# A helical minibinder against an exposed strand surface of RimM

This site on the ribosome maturation factor RimM poses a problem of mixed chemistry. Phenylalanine, valine and proline side chains lie along its strands, bordered by acidic residues and the target's N-terminus. A partner has to cover oily surface while accommodating polar groups that would otherwise interact with water. All structures and binding outcomes here are computational predictions, not experimental measurements.

Target sequence: MIRQEEVYRIGRLGKPHGVKGELSFQFSDDVFDRVDADFLVLEIDGILVPFFMEAYRSRSSEVALVKFADVDTEEQARELTGCSVYFPREHAEADTENASWPEIIGYAVVDAGTGQTVGRIADVDTSTVNTLFAVQTDAGGECLIPASDELVTGVDKAARTLTMTIPDGLLSLD

Starting binder: QLSLEEQFERLADRAIEIYESGGDEEEIEELIEQMSDALEGIPRPARYRLRAELFDKVERDSEANRLLSKAFRR

In silico complex, binder last:
């Protein structure tokens, strides 16, 4: 069975489109298009279920129309409306240049200067223009680190690590 | 007597065995048809579970999973 730690959420299915099984797909991460994915993972009744895409076409940067290979009628499509859509972390590894905020939650933060793990990303705070990583340290505290391109020096999706140049004193402020 | 889920599982195991050996495509397609027949008597919640379990049975081989998942199209 696919486990929750093997995937991350990329969106939600909307209403049926037409009568031949197409569904609206609202996504926050276009990783499926960037890596030319062949299936998406749907959560149905607490189970993560793989569904192969026959075709899809973008309607905007946040919406696509998707046709799953075994969903051929409006009634079948309606059964899937509202399902959360997940993507396999292992397949996202093919895109070495981009990572999304939902993808990096749970990653270990590695200090580029010391090589030591600082903690794990528990959340990404986008409530202001200055995005912050909420990092849970091994000591049990929380550290807020700016999520700027200048500070992030590397992403390793296979190891689930984010390497950062962390300003001196930031870790001691809590 | 085997339950419909047990029949589906045995048919899937046989199809996987033939697939992994490079066996006859026509024989695999016949097994897929029989898997579809078994699924017709299985409630939809269990069908979704069987689909998820099939992915494990093929050791997450996408090509094999795509092929055998044709059973769920009916």

The 74-residue binder meets the target through helix 3, helix 4 and the loop between them. Each mutant is built from, and compared with, the best design so far, called the incumbent. Mutations always refer to the binder.

## The edges of the interface

R44→M + R60→I + S62→L makes the binder less likely to bind, by the model. R44, on helix 3, gives up its salt bridge to target E79. In the loop, R60 loses its salt bridge to target E6 and its hydrogen bond to the backbone of target M1. Neither replacement finds a lasting partner. L62, on helix 4, does settle against target F39 and H91, but the added nonpolar contact apparently fails to repay the polar losses.

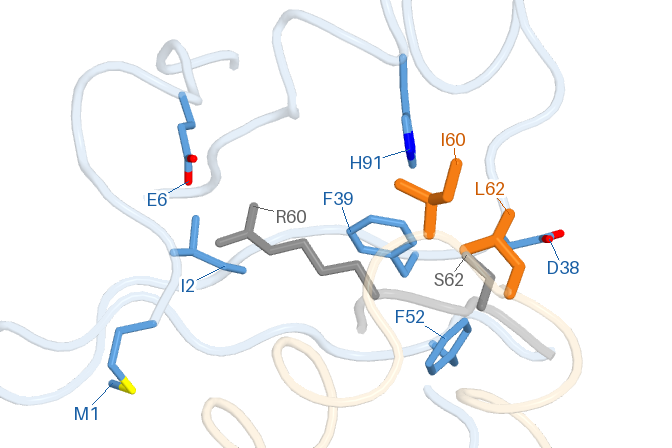
S62→L and R60→I near target M1, E6, F39 and H91, with old side chains in gray, new ones in orange and target residues in blue. Only one of the repeated predictions is pictured each time, with dashes for its possible hydrogen bonds; the text counts only contacts that most of the models share.

With F72→T, the model judges binding less likely. Either residue at this helix 4 position only grazes target D70. However, the adjacent binder R73 loses its hydrogen bond to the backbone of target A69, and binder Y48 loses its bond to target E79. The phenylalanine may help to position other residues.

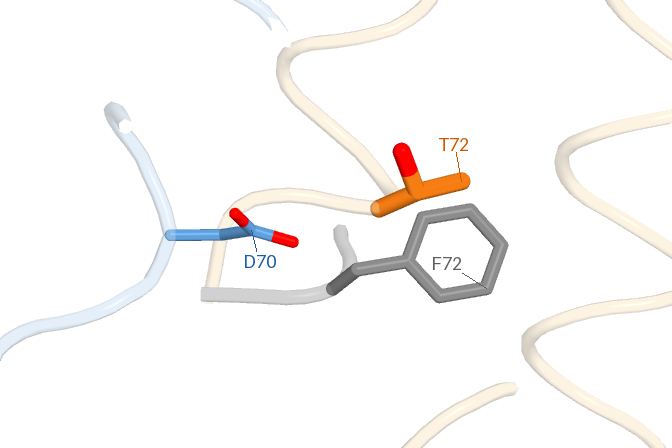
F72→T beside target D70.

## Helix 3 and the adjoining loop

D56→R lowers the modelled likelihood of binding. The arginine keeps the aspartate's hydrogen bond to the target M1 backbone and adds a salt bridge to target E6. Yet binder A52 and R60 both lose their hold on M1, and the Y48 bond to target E79 disappears. The longer side chain may disturb the existing fit around the target's N-terminus.

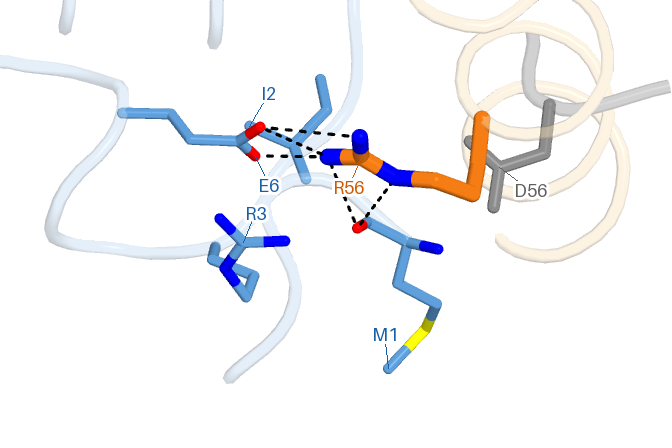
D56→R with target M1, I2, R3 and E6.

The mutant R51→Y + F55→M + D56→L is far less likely to bind, and the model cannot place it on the target with confidence. In the incumbent, R51 lies against target V49 and F51 and pairs with target D70, F55 nestles among target I2, F39 and P50, and D56 bonds to target M1. Altering this much of helix 3 probably removes its main anchors, although no single mutation can be blamed.

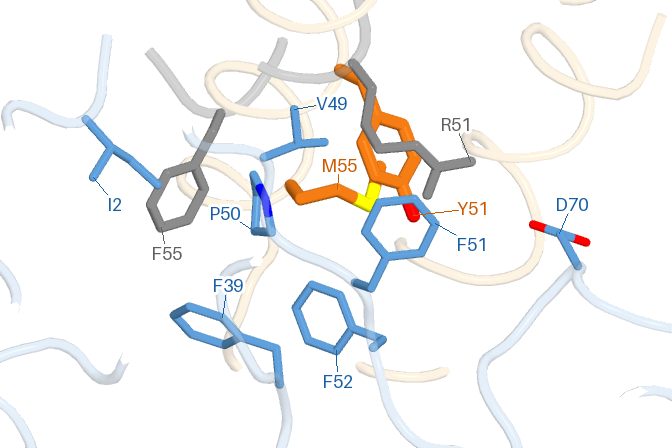
R51→Y and F55→M with target I2, F39, V49, P50, F51 and D70.

R51→F alone yields a design that the model rates less likely to bind. The ring rests on target V49 and P50, but contact with target F51 and the salt bridge to target D70 are gone. Binder R73 switches its own salt bridge from target D72 to D70 and releases the target A69 backbone. Arginine seems suited to position 51 because it combines a hydrocarbon stem with a charged tip.

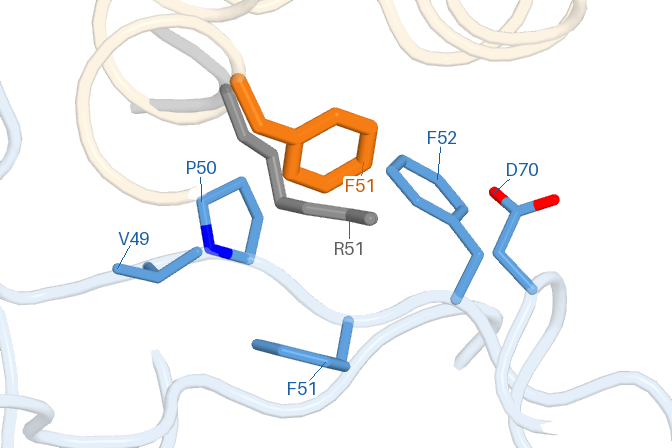
R51→F with target V49, P50, F51, F52 and D70.

Binding is also predicted to be less likely for D56→W. Tryptophan loses the hydrogen bond to target M1 and makes no persistent contact in its place. As with arginine here, binder A52 and R60 disengage from M1, which suggests that this position accommodates large side chains poorly.

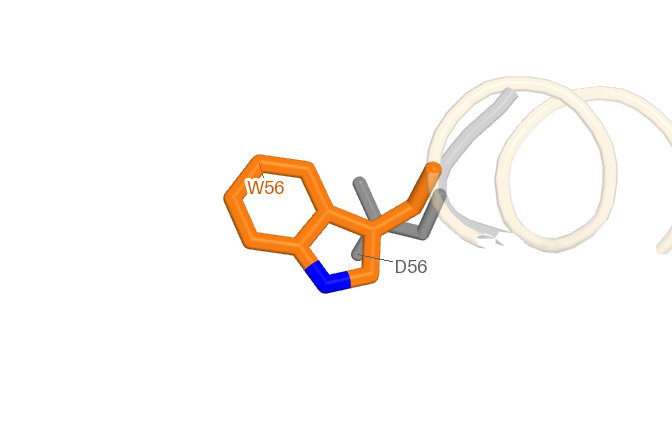
D56→W, with the old binder superimposed on the new pose and no target residue near enough to be drawn.

R60→L leaves the binder less likely to bind in the model. Leucine removes an unfavorable positive charge near target R3, but it can neither pair with target E6 nor bond to the M1 backbone, and it merely brushes target H91. Like isoleucine earlier, it appears to lack the polar chemistry this loop position needs.

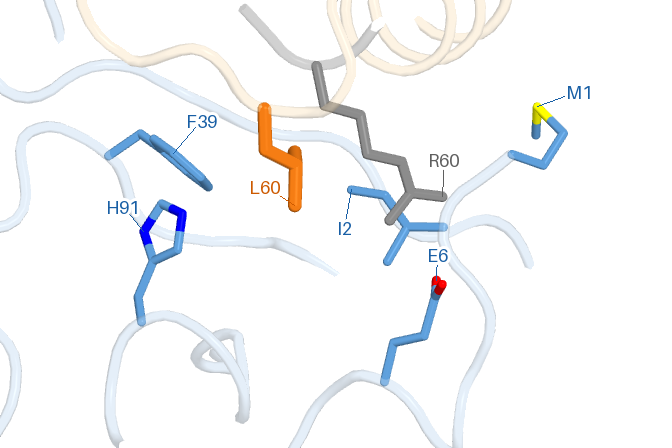
R60→L with target M1, I2, E6, F39 and H91.

For R51→H, the model again makes binding less likely. Histidine stays against target V49 but loses target F51 and the salt bridge to D70. Shorter and mostly uncharged, it plausibly shares the phenylalanine's inability to span both the oily surface and the acid. The starting design remains the incumbent.

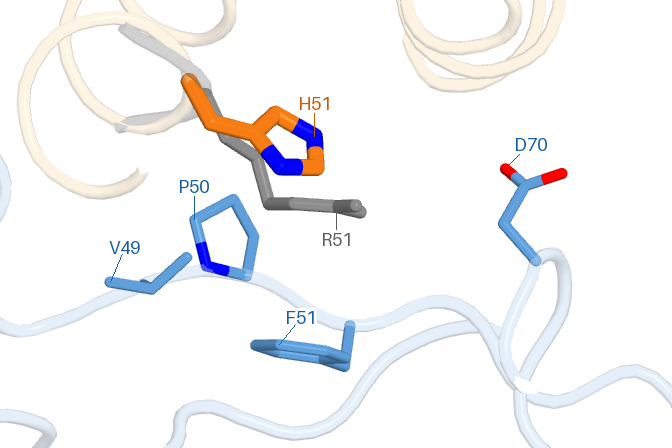
R51→H with target V49, P50, F51 and D70.

## Helix 4 and the supporting helices

Y48→L + N65→W + R73→Y reduces the predicted chance of binding. On helix 3, L48 keeps the tyrosine's contact with target I44 but loses target F51 and the hydrogen bond to E79. On helix 4, W65 extends the asparagine's contact with target F52 to P50. Y73 still covers target A69 and D70, without the arginine's backbone hydrogen bond or its salt bridge to target D72. The polar losses may outweigh the extra coverage.

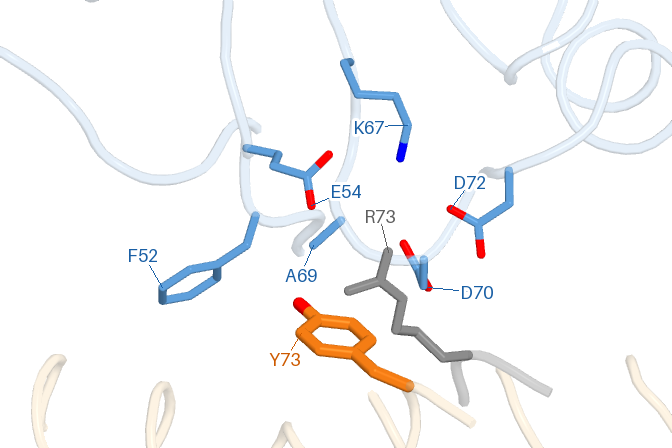
R73→Y with target K67, A69, D70 and D72.

E9→H is more likely to bind, by the model, and becomes the incumbent. Position 9 lies on helix 1 and has no sustained contact with the target before or after. Binder F55 gains contact with target F52, but the contacts do not explain how a distant mutation helps.

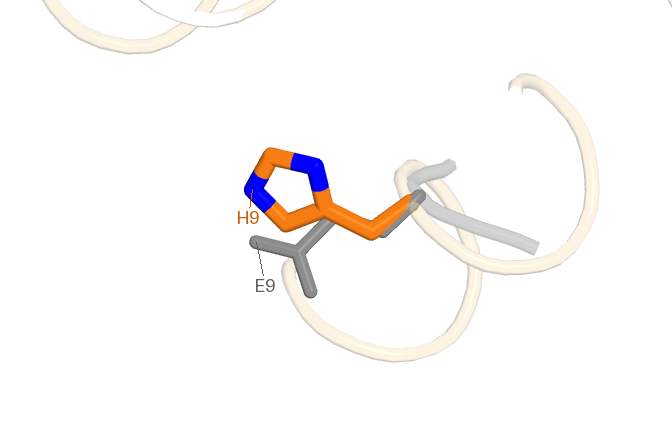
E9→H, with no target residue close enough to be shown.

A38→V, on helix 2, comes out less likely to bind in the model. Neither residue engages the target, and the contacts offer no explanation. Valine is generally less comfortable in a helix than alanine, so an effect on the binder's own fold is possible.

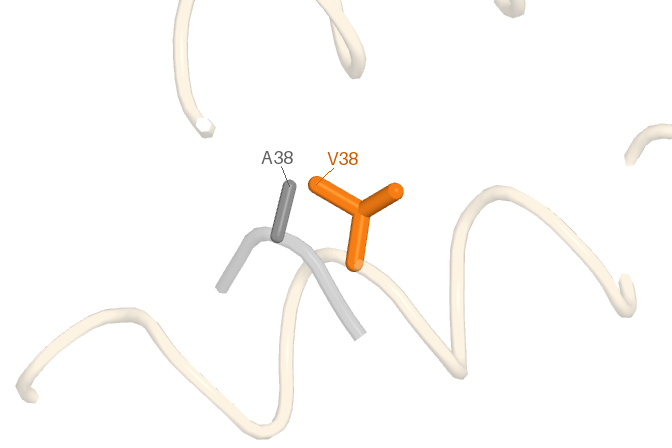
A38→V, with no target residue within drawing distance.

## The surface around target F52

The model finds S69→F more likely to bind. The serine on helix 4 only skims target D70, whereas the phenylalanine lies against target P50 and F52. Binder Y48 also picks up target V49. An aromatic ring fits well against proline and phenylalanine and probably shields them from water. F69 joins H9 in the incumbent.

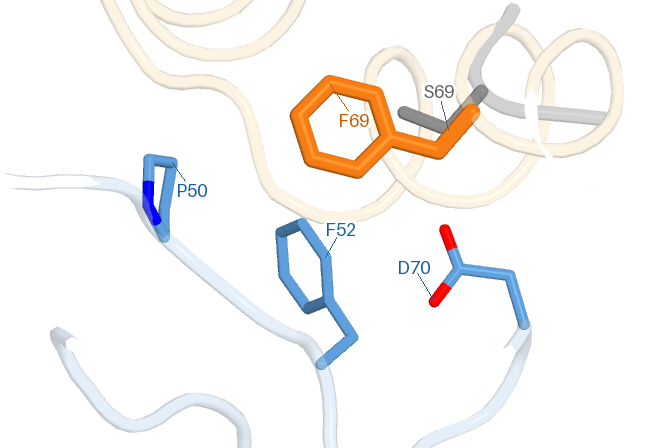
S69→F with target P50, F52 and D70.

N65→D makes predicted binding less likely. Aspartate touches target F52 just as asparagine does, while binder R60 loses its hydrogen bond to target M1. Since the two side chains have nearly the same shape, the probable cost is a negative charge held against an aromatic ring on an already acidic surface.

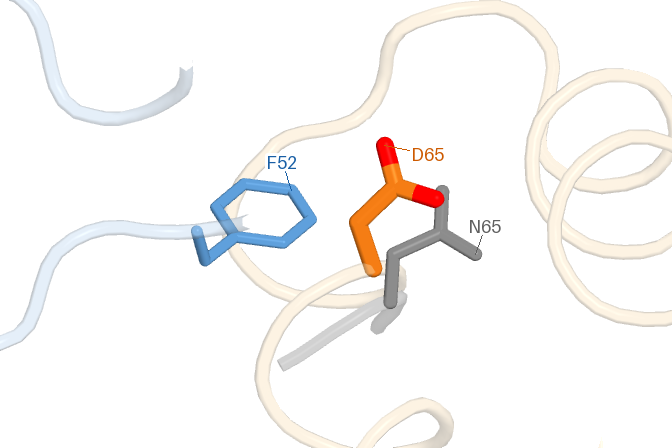
N65→D beside target F52.

H9→Q + P45→A + F69→T is less likely to bind than the incumbent, according to the model. Position 9 remains out of contact, and position 45, on helix 3, stays at the fringe of target D45. T69 gives up target P50 and F52 for a glancing approach to D70, and binder Y48 loses target V49 and L80. Removal of the ring is the most evident explanation, though the loss of H9 may contribute.

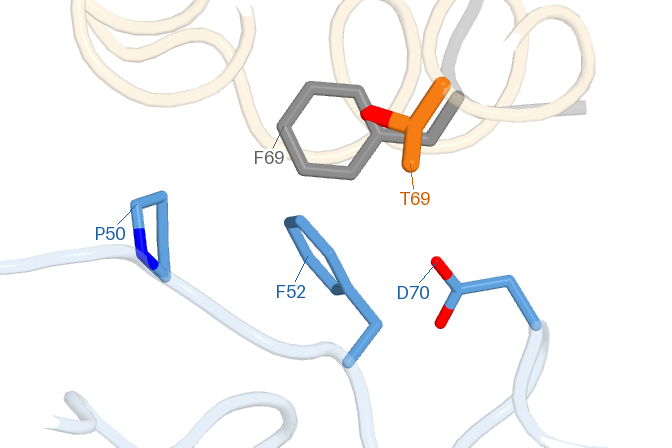
F69→T with target P50, F52 and D70.

With R60→S + S62→V + R66→W, modelled binding becomes far less likely. S60 abandons the arginine's contacts with target M1, I2 and E6. V62 touches target D38 but cannot make the hydrogen bond that S62 forms with it in the incumbent. W66 spreads from target F52 onto M53 and A69. The result is consistent with the earlier replacements of R60, although three mutations share responsibility.

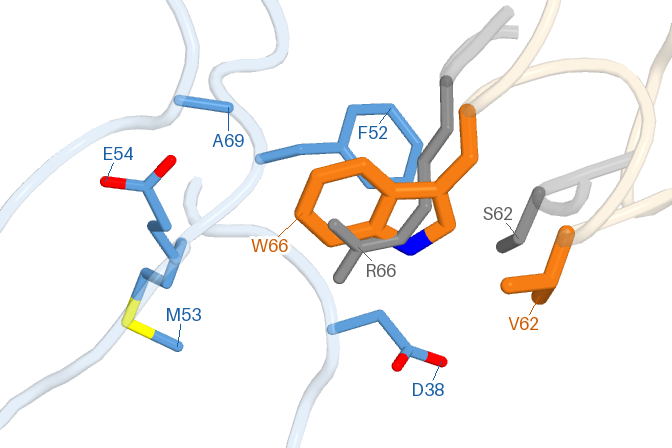
R66→W and S62→V with target D38, F52, M53, E54 and A69.

## The borders near target D45 and F39

P45→R + E53→Y + F55→Y produces a large drop in the predicted likelihood of binding. R45 gains a salt bridge to target D45, Y53 loses the glutamate's faint contact with target M1, and Y55 occupies the same site among target I2, F39 and P50. Elsewhere, binder A52 and R60 release M1, and Y48 leaves target L80. A hydroxyl in the nonpolar site at position 55 could be costly, but its effect is not isolated.

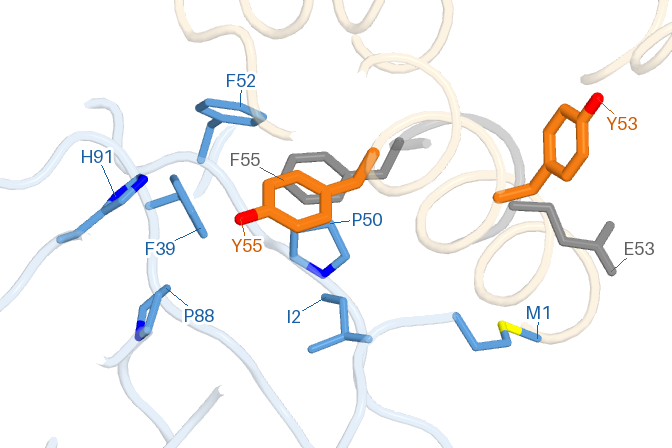
F55→Y and E53→Y with target M1, I2, F39, P50 and F52.

P45→A alone is about as likely to bind as the incumbent, by the model, and is not adopted. Alanine, like proline, hardly reaches target D45. Its neutrality suggests that the earlier decline with H9→Q + P45→A + F69→T comes from the other two mutations.

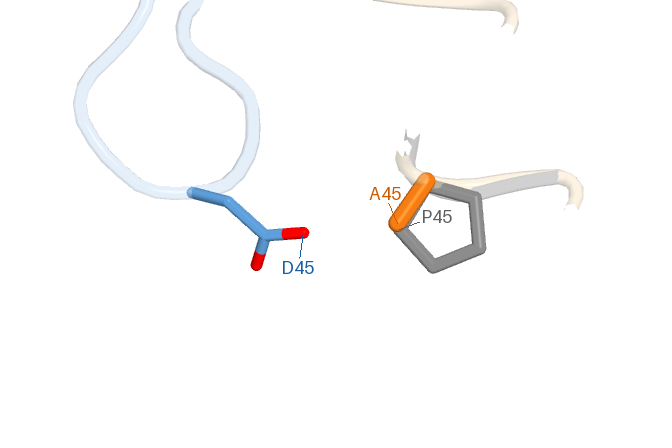
P45→A beside target D45.

P45→A + S62→T + N65→A raises the modelled likelihood of binding, and all three mutations are carried forward. A45 remains peripheral. T62 trades the serine's hydrogen bond to target D38 for contact with target F39 and F52, and A65 keeps contact with F52 while dropping the polar amide. Binder Y48 loses target V49. Because P45→A is neutral alone, the gain probably comes from helix 4 presenting a less polar face, but positions 62 and 65 cannot be separated.

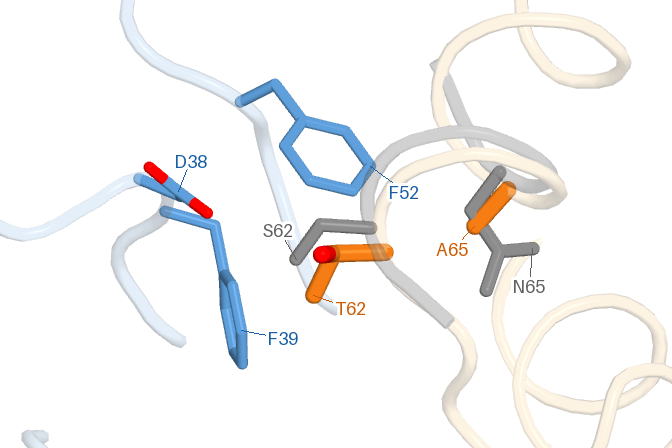
S62→T and N65→A with target D38, F39 and F52.

## The whole interface

The best design carries E9→H + P45→A + S62→T + N65→A + S69→F. By the model, it is far more likely to bind than the starting design, and its interface is predicted with confidence.

Final binder: QLSLEEQFHRLADRAIEIYESGGDEEEIEELIEQMSDALEGIPRAARYRLRAELFDKVERDTEAARLLFKAFRR

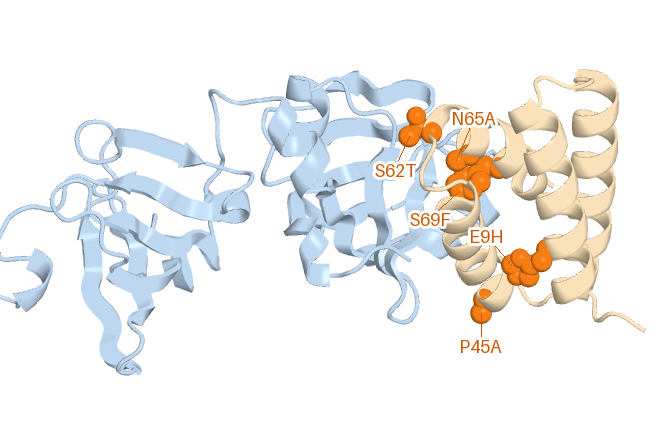
The final complex, with the target in pale blue, the binder in pale orange and side chains that differ from the start as orange spheres.

The predictions favor a nonpolar center that covers target F39, P50 and F52. Binder F55 and F69 supply aromatic rings, with the small, uncharged T62 and A65 alongside. Binder Y48 covers target I44, F51 and L80 while bonding to E79. The support for F69 comes from a single mutation, whereas positions 48, 55 and 62 are only ever changed in combination.

Around that center, the predictions favor arginines that reach the target's acids. The clearest cases are binder R51 with target D70 and binder R60 with target E6 and the M1 backbone. Binder R44 and R73, paired with target E79 and D72, are also retained. Away from the direct contacts, the model prefers H9, A38 and F72 to the alternatives tried.

The model disfavors trading those arginines for uncharged residues, replacing D56 with a large side chain, and placing an acid at position 65. An added salt bridge or broader hydrophobic contact does not by itself improve the prediction, especially when the hold on the target's N-terminus is disturbed.